# Side-chain replacements in a minibinder for a peptidase C39-like protein

The target is a peptidase C39-like domain-containing protein from Phyllobacteriaceae.

Target sequence: MRLVKQLHRHLPDQGIYGDCARTVIACLLDLDPEDVPHAHRELAAGEQQEMHDAFLLDRGILRISIPVQIAEIEKALEWGAYYAKGMPYVLAGTSRTGVNHVVIAHGREIIWDPSLTDAGIIGPCDDGLYWFELLVRPL

Starting binder sequence: QFNLDGLDDFDKEDRFIIKTAFNKYKNNKKKAEAFIKFVENLEKEGGSKYFSEELFRIFERVAPFLTEYFKEQ

The predicted pose of the binder on its target:
Amino acid sequence: MRLVKQLHRHLPDQGIYGDCARTVIACLLDLDPEDVPHAHRELAAGEQQEMHDAFLLDRGILRISIPVQIAEIEKALEWGAYYAKGMPYVLAGTSRTGVNHVVIAHGREIIWDPSLTDAGIIGPCDDGLYWFELLVRPL
Amino acid sequence: QFNLDGLDDFDKEDRFIIKTAFNKYKNNKKKAEAFIKFVENLEKEGGSKYFSEELFRIFERVAPFLTEYFKEQ
Repeated sequence: MRLVKQLHRHLPDQGIYGDCARTVIACLLDLDPEDVPHAHRELAAGEQQEMHDAFLLDRGILRISIPVQIAEIEKALEWGAYYAKGMPYVLAGTSRTGVNHVVIAHGREIIWDPSLTDAGIIGPCDDGLYWFELLVRPL
Repeated sequence: QFNLDGLDDFDKEDRFIIKTAFNKYKNNKKKAEAFIKFVENLEKEGGSKYFSEELFRIFERVAPFLTEYFKEQ
């Protein structure tokens, strides 16, 4: 796993679109972040996920996304530690800066936060859910 | 109208995960085929060493729903 920071903050009023999602994929796959697609525009709901799922499938990688109805971050990490059993997982929630954000966790700990502001995860996404994502090879 | 039945053995949270996964994958045949293949390979290996038996049991329930859904298309 590479430990790289995202290249862009999320400042859409300035036309800058945060790239945490492609950055965690790059970390987990040992890629340069610029080799993972990122849109420099407002995206429709689900469009980023579809773009990244297609990119991953082209490389023989399935991303499994799991919604979790837990309010407190510490309990969400306990869920991840138990269900992911010690493989690293992507955790999606709301950051300290108030946007949906992704980090890499292992066990009960956030082991890498690609944010340029140390934003972390403080609560569920704007849909009220944490999302846990596993990158697996089907073959 | 495809119905998700046979879930009495799962608690409410696991049923939510199963239903959410099915609804995501039914709309993306490539992901569904990859997921079905992934579960088949795990079954041949006798389970997973990378995630809990509870999570594997969830995946084992989702895969047949997807198989049956795409037969009816």

All structures here are predicted, and every effect on binding is computed from them rather than measured.

## Round 1: Tyr25Phe

The predicted binding outlook for Tyr25Phe is positive. Tyr25, in the binder's first helix, only grazes target Arg63, Ile64 and Ser65, whereas Phe25 packs against Ile64. Binder Lys24 also gains contact with target Trp131. Removing the hydroxyl probably lets the ring settle against this nonpolar part of the target's strand without burying a polar group. The replacement is carried forward.

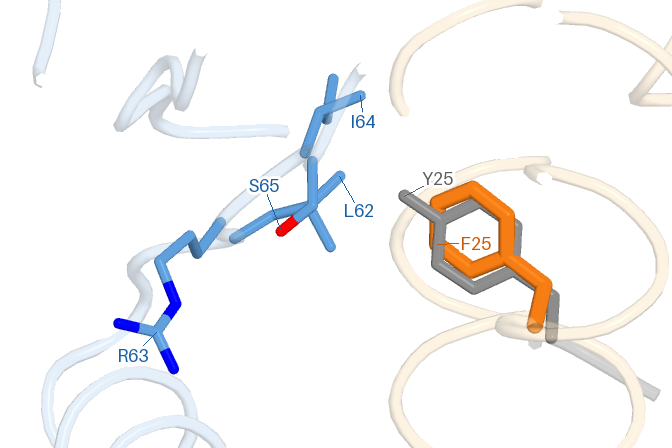
Tyr25Phe beside target Leu62, Arg63, Ile64 and Ser65, with the old side chain gray, the new one orange and target residues blue. Here and below, any dashes link polar atoms that lie close in one sampled model; a bond that most other predictions lack is treated as absent in the text.

## Round 2: Phe38Asn and Phe59Tyr

By the model's reckoning, the Phe38Asn and Phe59Tyr variant is a far weaker binder than the best design so far. Phe38, in the second helix, lies against target Leu62, Ile64, Val136 and Pro138, while Phe59, in the third, covers target Ile64 and Ile66. The variant has no reliable placement on the target, so its contacts cannot be read. Both replacements bring polar groups to a hydrophobic surface, a plausible cause, and neither is kept.

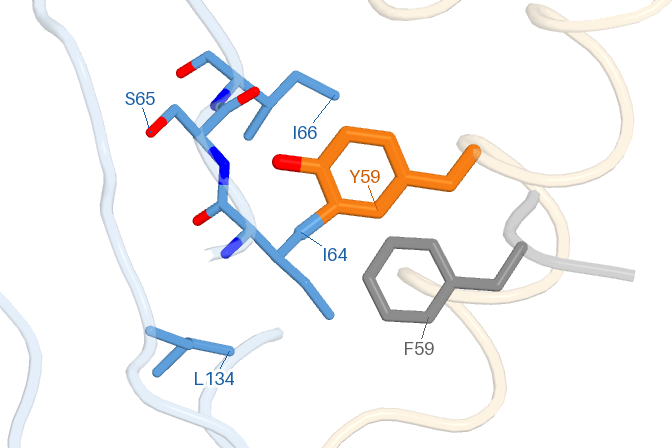
Phe59Tyr with target Ile64, Ser65, Ile66 and Leu134.

## Round 3: Phe59Tyr

The Phe59Tyr form of the binder is predicted to grip the target less tightly. Tyr59 still meets target Ile64 but loses Ile66, and binder Phe25 loses its own contact with Ile64. Binder Lys24 leaves target Trp131 for a salt bridge with target Asp53. The hydroxyl seems to disturb the packing around the two isoleucines, and Phe59 stays. The milder loss suggests that Phe38Asn added to the damage in round 2.

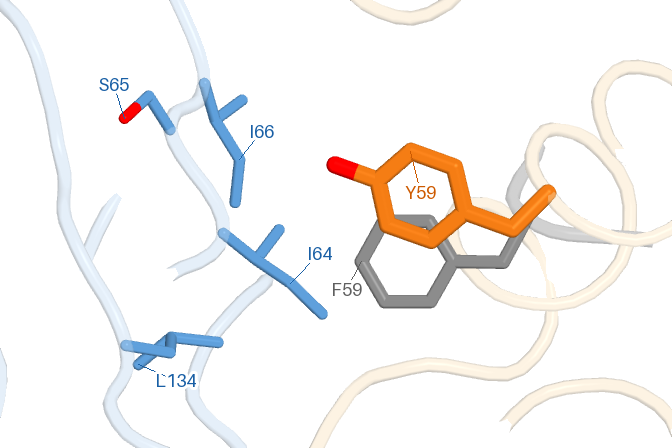
Phe59Tyr near target Ile64, Ser65, Ile66 and Leu134.

## Round 4: Ile17Leu and Lys49Ala

With Ile17Leu and Lys49Ala, predicted affinity is lower than that of the best design so far. In the first helix, Ile17 rests on target Ile66, but Leu17 meets Pro67 instead. Binder loop position 49 only brushes target Lys85 with either side chain. Leucine's different branching may fit less well against Ile66, although the two effects cannot be separated. Both replacements are dropped.

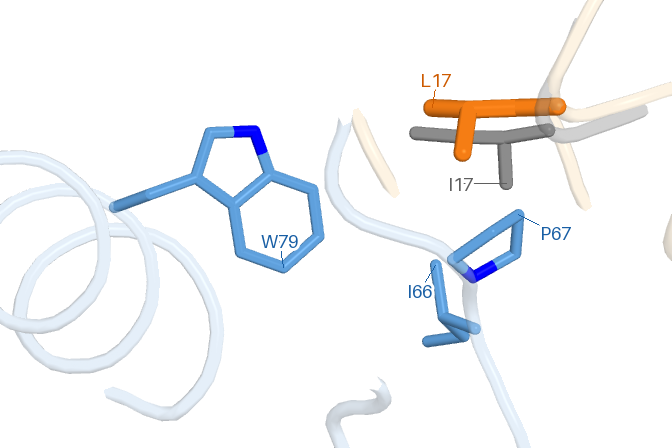
Ile17Leu with target Ile66, Pro67 and Trp79.

## Round 5: Phe51Thr

Bearing Phe51Thr, the binder is expected to bind much less strongly. Phe51, in the loop before the third helix, only skims target Tyr83, Ala84, Lys85 and Leu134, yet the threonine variant cannot be placed on the target with confidence. Such light contacts do not explain the loss. A sizeable, largely nonpolar side chain may be needed to hold the loop in shape. The replacement is discarded.

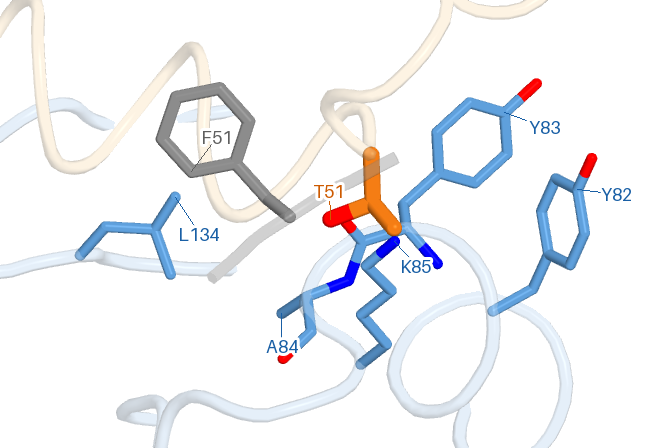
Phe51Thr, laid onto the earlier design's pose, with target Tyr82, Tyr83, Ala84, Lys85 and Leu134.

## Round 6: Glu54Asp and Phe59Glu

For Glu54Asp with Phe59Glu, the computed binding outlook is strongly negative. Both sit in the third helix. The shorter Asp54 keeps the hydrogen bond to target Tyr82 but gives up packing on Tyr82 and Tyr83. Glu59 leaves target Ile64 and Ile66 and only grazes Tyr83. Nearby, binder Ser52 loses its backbone hydrogen bond to target Tyr83, and binder Leu55 loses target Ile66.

A carboxylate is a poor substitute for a ring on a hydrophobic patch, though the shortening at position 54 may also contribute. Neither is kept.

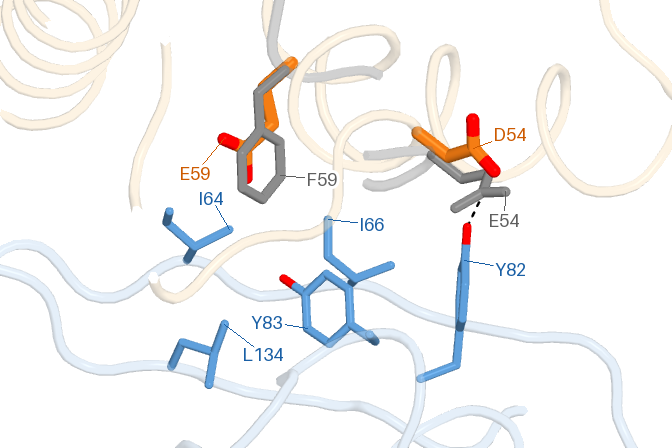
Glu54Asp and Phe59Glu with target Ile64, Ile66, Tyr82, Tyr83 and Leu134.

## Round 7: Thr20Leu and Lys37Leu

The model rates the Thr20Leu and Lys37Leu variant about as good a binder as the best design so far. Thr20, in the first helix, touches target Pro67 and Trp131, while Leu20 keeps only Pro67. In the second helix, Leu37 packs on target Leu139 as Lys37 does, suggesting that the lysine's hydrocarbon stem is what makes that contact. The added hydrophobicity brings no evident gain, and the pair is not adopted.

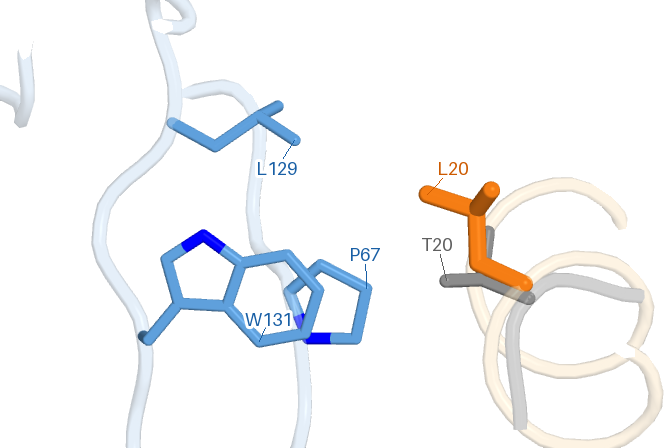
Thr20Leu with target Pro67, Leu129 and Trp131.

## Round 8: Lys30Met

The Lys30Met form is predicted to hold the target far less tightly. Lys30, in the second helix, lies against target Leu57, and the variant yields no dependable bound arrangement. Methionine would ordinarily suit a leucine neighbour, so this contact does not account for the result. The lysine's charge may matter in some other way, and Lys30 is retained.

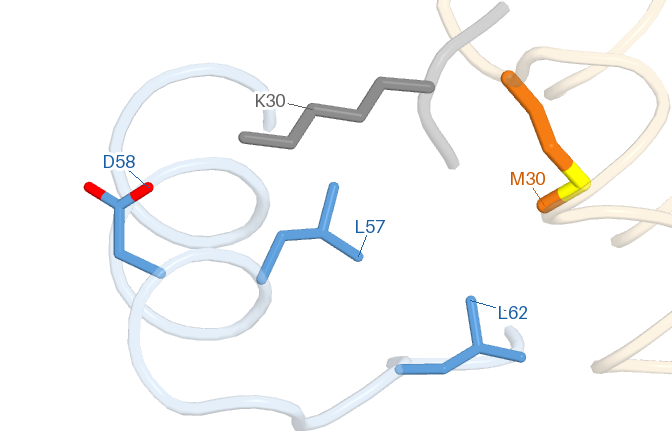
Lys30Met, laid onto the earlier design's pose, with target Leu57, Asp58 and Leu62.

## Round 9: Ile17Phe

The Ile17Phe variant's modelled affinity appears lower than that of the best design so far. Phe17 reaches both target Ile66 and Pro67, where Ile17 packs only on Ile66. However, binder Phe59 loses Ile66, and binder Ser52 loses target Tyr82. The larger ring may win its contacts by crowding out others, so that the interface as a whole fits less well. Ile17 stays.

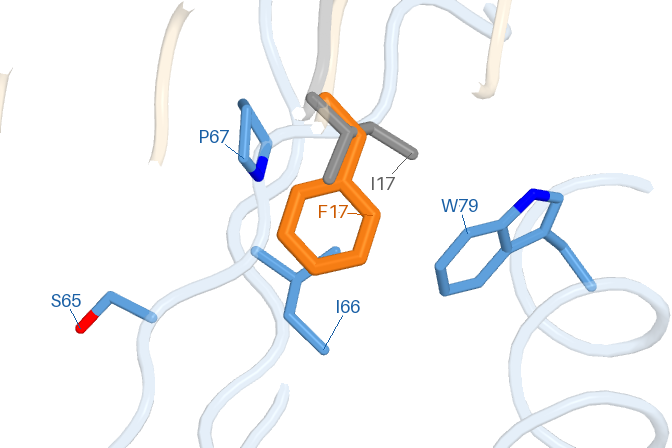
Ile17Phe with target Ser65, Ile66, Pro67 and Trp79.

## Round 10: Asp14Val and Phe38Ile

Carrying Asp14Val and Phe38Ile, the binder is expected to bind far more weakly. Asp14, in the first helix, just reaches target Tyr83, and Val14 has no consistent partner. Ile38 keeps target Leu62 and Val136 but misses Ile64 and Pro138, and binder Phe25 also loses Ile64. New contacts elsewhere, such as binder Tyr50 on target Val136, do not compensate.

Isoleucine is probably too small to span the surface that Phe38 covers, although Asp14Val may share responsibility. Both are set aside.

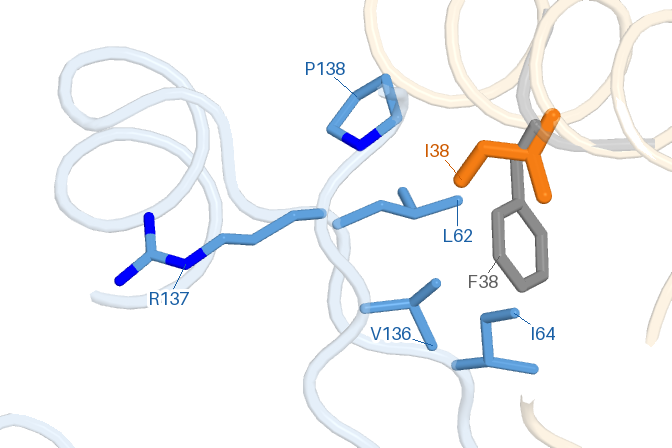
Phe38Ile with target Leu62, Ile64, Val136, Arg137 and Pro138.

## Round 11: Ile17Glu

The predicted binding outlook for Ile17Glu is sharply negative. The packing against target Ile66 gives way to faint contact with Ile66, Pro67 and Trp79, none of which can balance a negative charge. Taken with the leucine and phenylalanine variants, this suggests that the site prefers a nonpolar side chain of isoleucine's particular shape. The replacement is not kept.

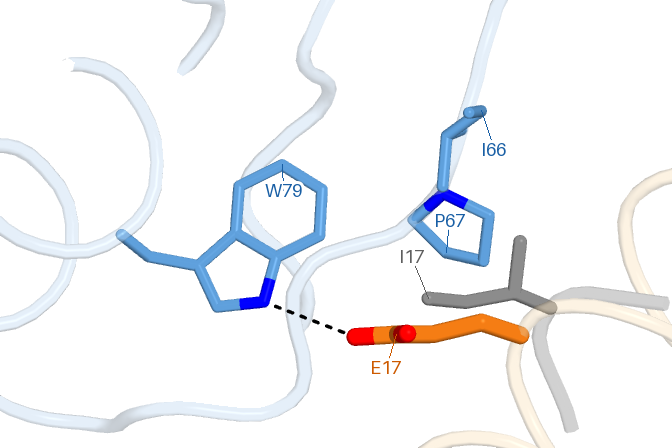
Ile17Glu with target Ile66, Pro67 and Trp79.

## Round 12: Lys31Gln and Phe51Leu

According to the model, the Lys31Gln and Phe51Leu variant is a stronger binder than the best design so far. Lys31, in the second helix, forms a salt bridge with target Asp53 and a hydrogen bond to the backbone of target Arg63. Gln31 gives up both but still packs on target Asp53 and Leu62. Binder Lys24 leaves target Trp131 and takes over the two polar interactions, though its charge now lies near that of Arg63. Leu51 touches the target as lightly as Phe51, adding Met87 to its neighbours, and binder Phe38 loses target Leu62.

A neutral residue at 31 may ease competition between two lysines for one acidic partner. Yet Lys24 makes the same move in round 3 with no net benefit, and neither replacement is tested alone. Both are carried forward.

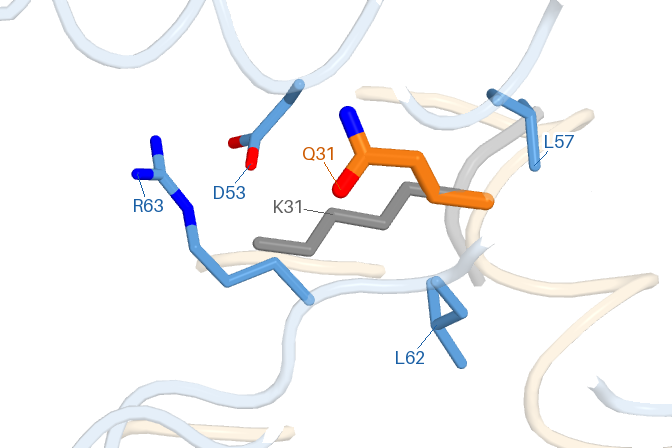
Lys31Gln with target Asp53, Leu57, Leu62 and Arg63.

## Round 13: Lys37Arg

The Lys37Arg form is predicted to grip the target about as tightly as the best design so far. Arg37 lies against target Leu139, just as lysine and leucine do. A stretch of hydrocarbon seems sufficient here, whatever group ends it. Lys37 remains.

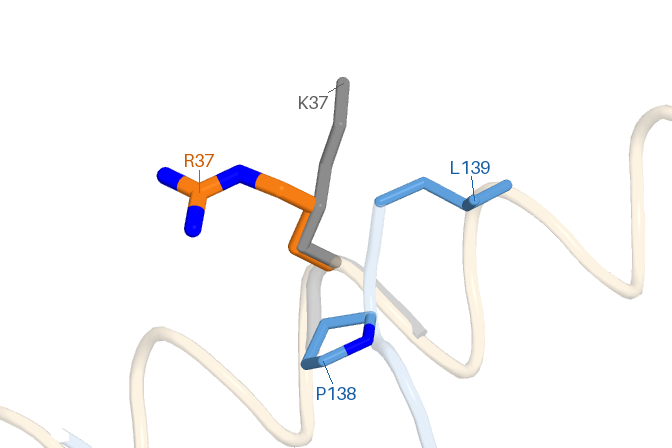
Lys37Arg with target Pro138 and Leu139.

## Round 14: Glu72Gln

With Glu72Gln, computed affinity appears much the same as that of the best design so far. Position 72, at the end of the third helix, makes no lasting contact with the target as either residue, which probably explains why its charge matters little. The replacement is not adopted.

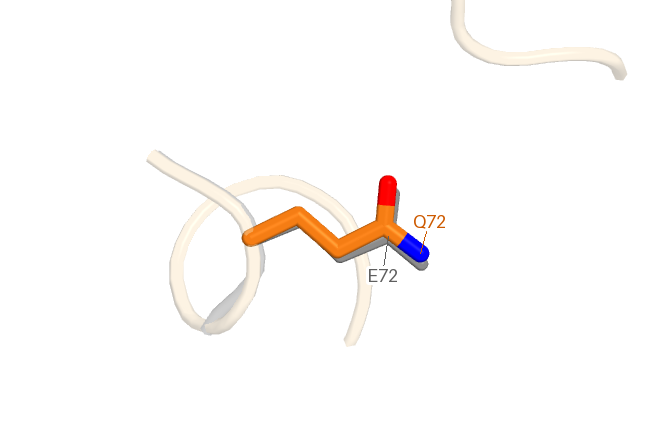
Glu72Gln, with no target residue close enough to be drawn.

## Round 15: Ser52Ala

Bearing Ser52Ala, the binder is expected to bind with roughly unchanged strength. In the loop, Ala52 preserves the packing on target Tyr82 and Tyr83 and the backbone hydrogen bond with Tyr83, although binder Glu54 loses contact with Tyr83. A bond between backbones needs no side-chain hydroxyl, so either small residue seems to serve. Ser52 stays.

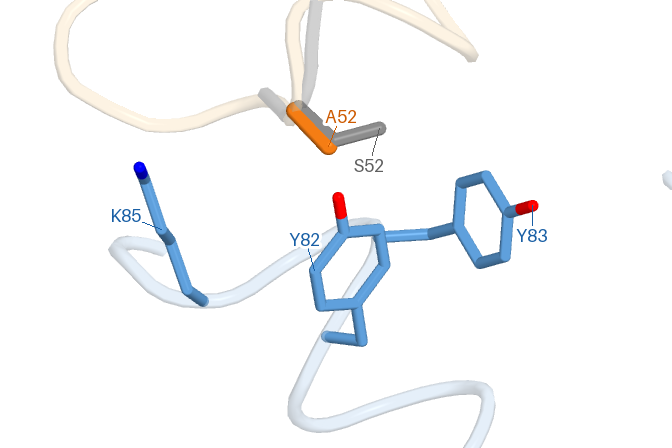
Ser52Ala with target Tyr82, Tyr83 and Lys85.

## Round 16: Glu43Gln and Leu51Tyr

The predicted binding outlook for Glu43Gln with Leu51Tyr is about neutral. Position 43, in the second helix, has no steady target partner before or after. Tyr51 packs on target Met87 and Leu134, which Leu51 only brushes, but the closer contact brings no evident advantage. Position 51 seems to accept several large side chains. Neither replacement is kept.

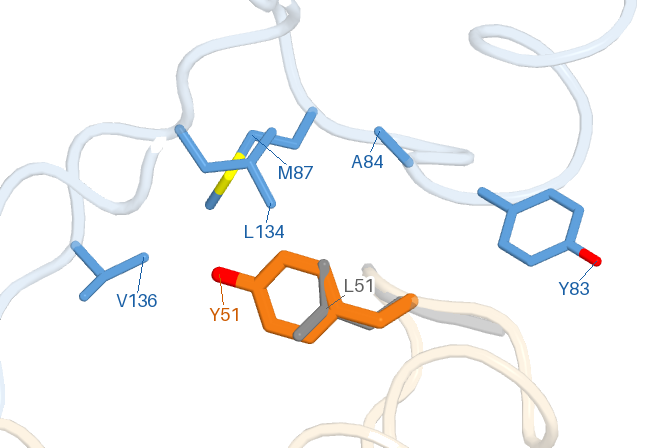
Leu51Tyr with target Tyr83, Ala84, Met87, Leu134 and Val136.

## The final design

The best design overall comes from round 12 and carries Tyr25Phe, Lys31Gln and Phe51Leu. Its interface is modelled with confidence, and it is predicted to bind far better than the starting design.

Final binder sequence: QFNLDGLDDFDKEDRFIIKTAFNKFKNNKKQAEAFIKFVENLEKEGGSKYLSEELFRIFERVAPFLTEYFKEQ

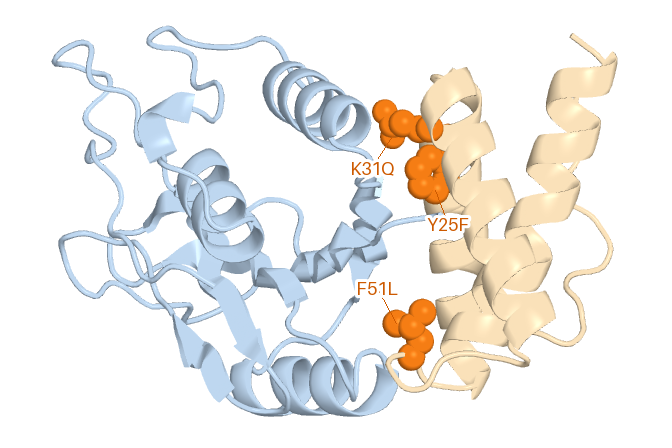
The final complex, with the target pale blue, the binder pale orange and side chains that differ from the start as orange spheres.

## What the predictions favor

The predictions favor close hydrophobic cover of the target strand bearing Leu62, Ile64 and Ile66. Binder Phe25, Phe35, Phe38 and Phe59 converge on Ile64, with Phe38 extending to target Val136 and Pro138. Binder Ile17, Leu55 and Phe59 meet Ile66. Phenylalanine is preferred over tyrosine at 25 and 59, and isoleucine over every alternative tried at 17.

Around this core, the favored binder pairs Lys24 with target Asp53, has neutral Gln31 nearby and keeps Lys30. Binder Tyr50 and Ser52 form backbone hydrogen bonds with target Lys85, Gly86 and Tyr83. Position 51 suits a large, mostly nonpolar residue, 52 accepts serine or alanine, and 37 accepts varied side chains that can lie against target Leu139.

The changes to avoid are hydroxyls or charges against the target's isoleucines, extra bulk at binder position 17, threonine at 51, methionine at 30 and, on the evidence of paired replacements only, smaller side chains at 38.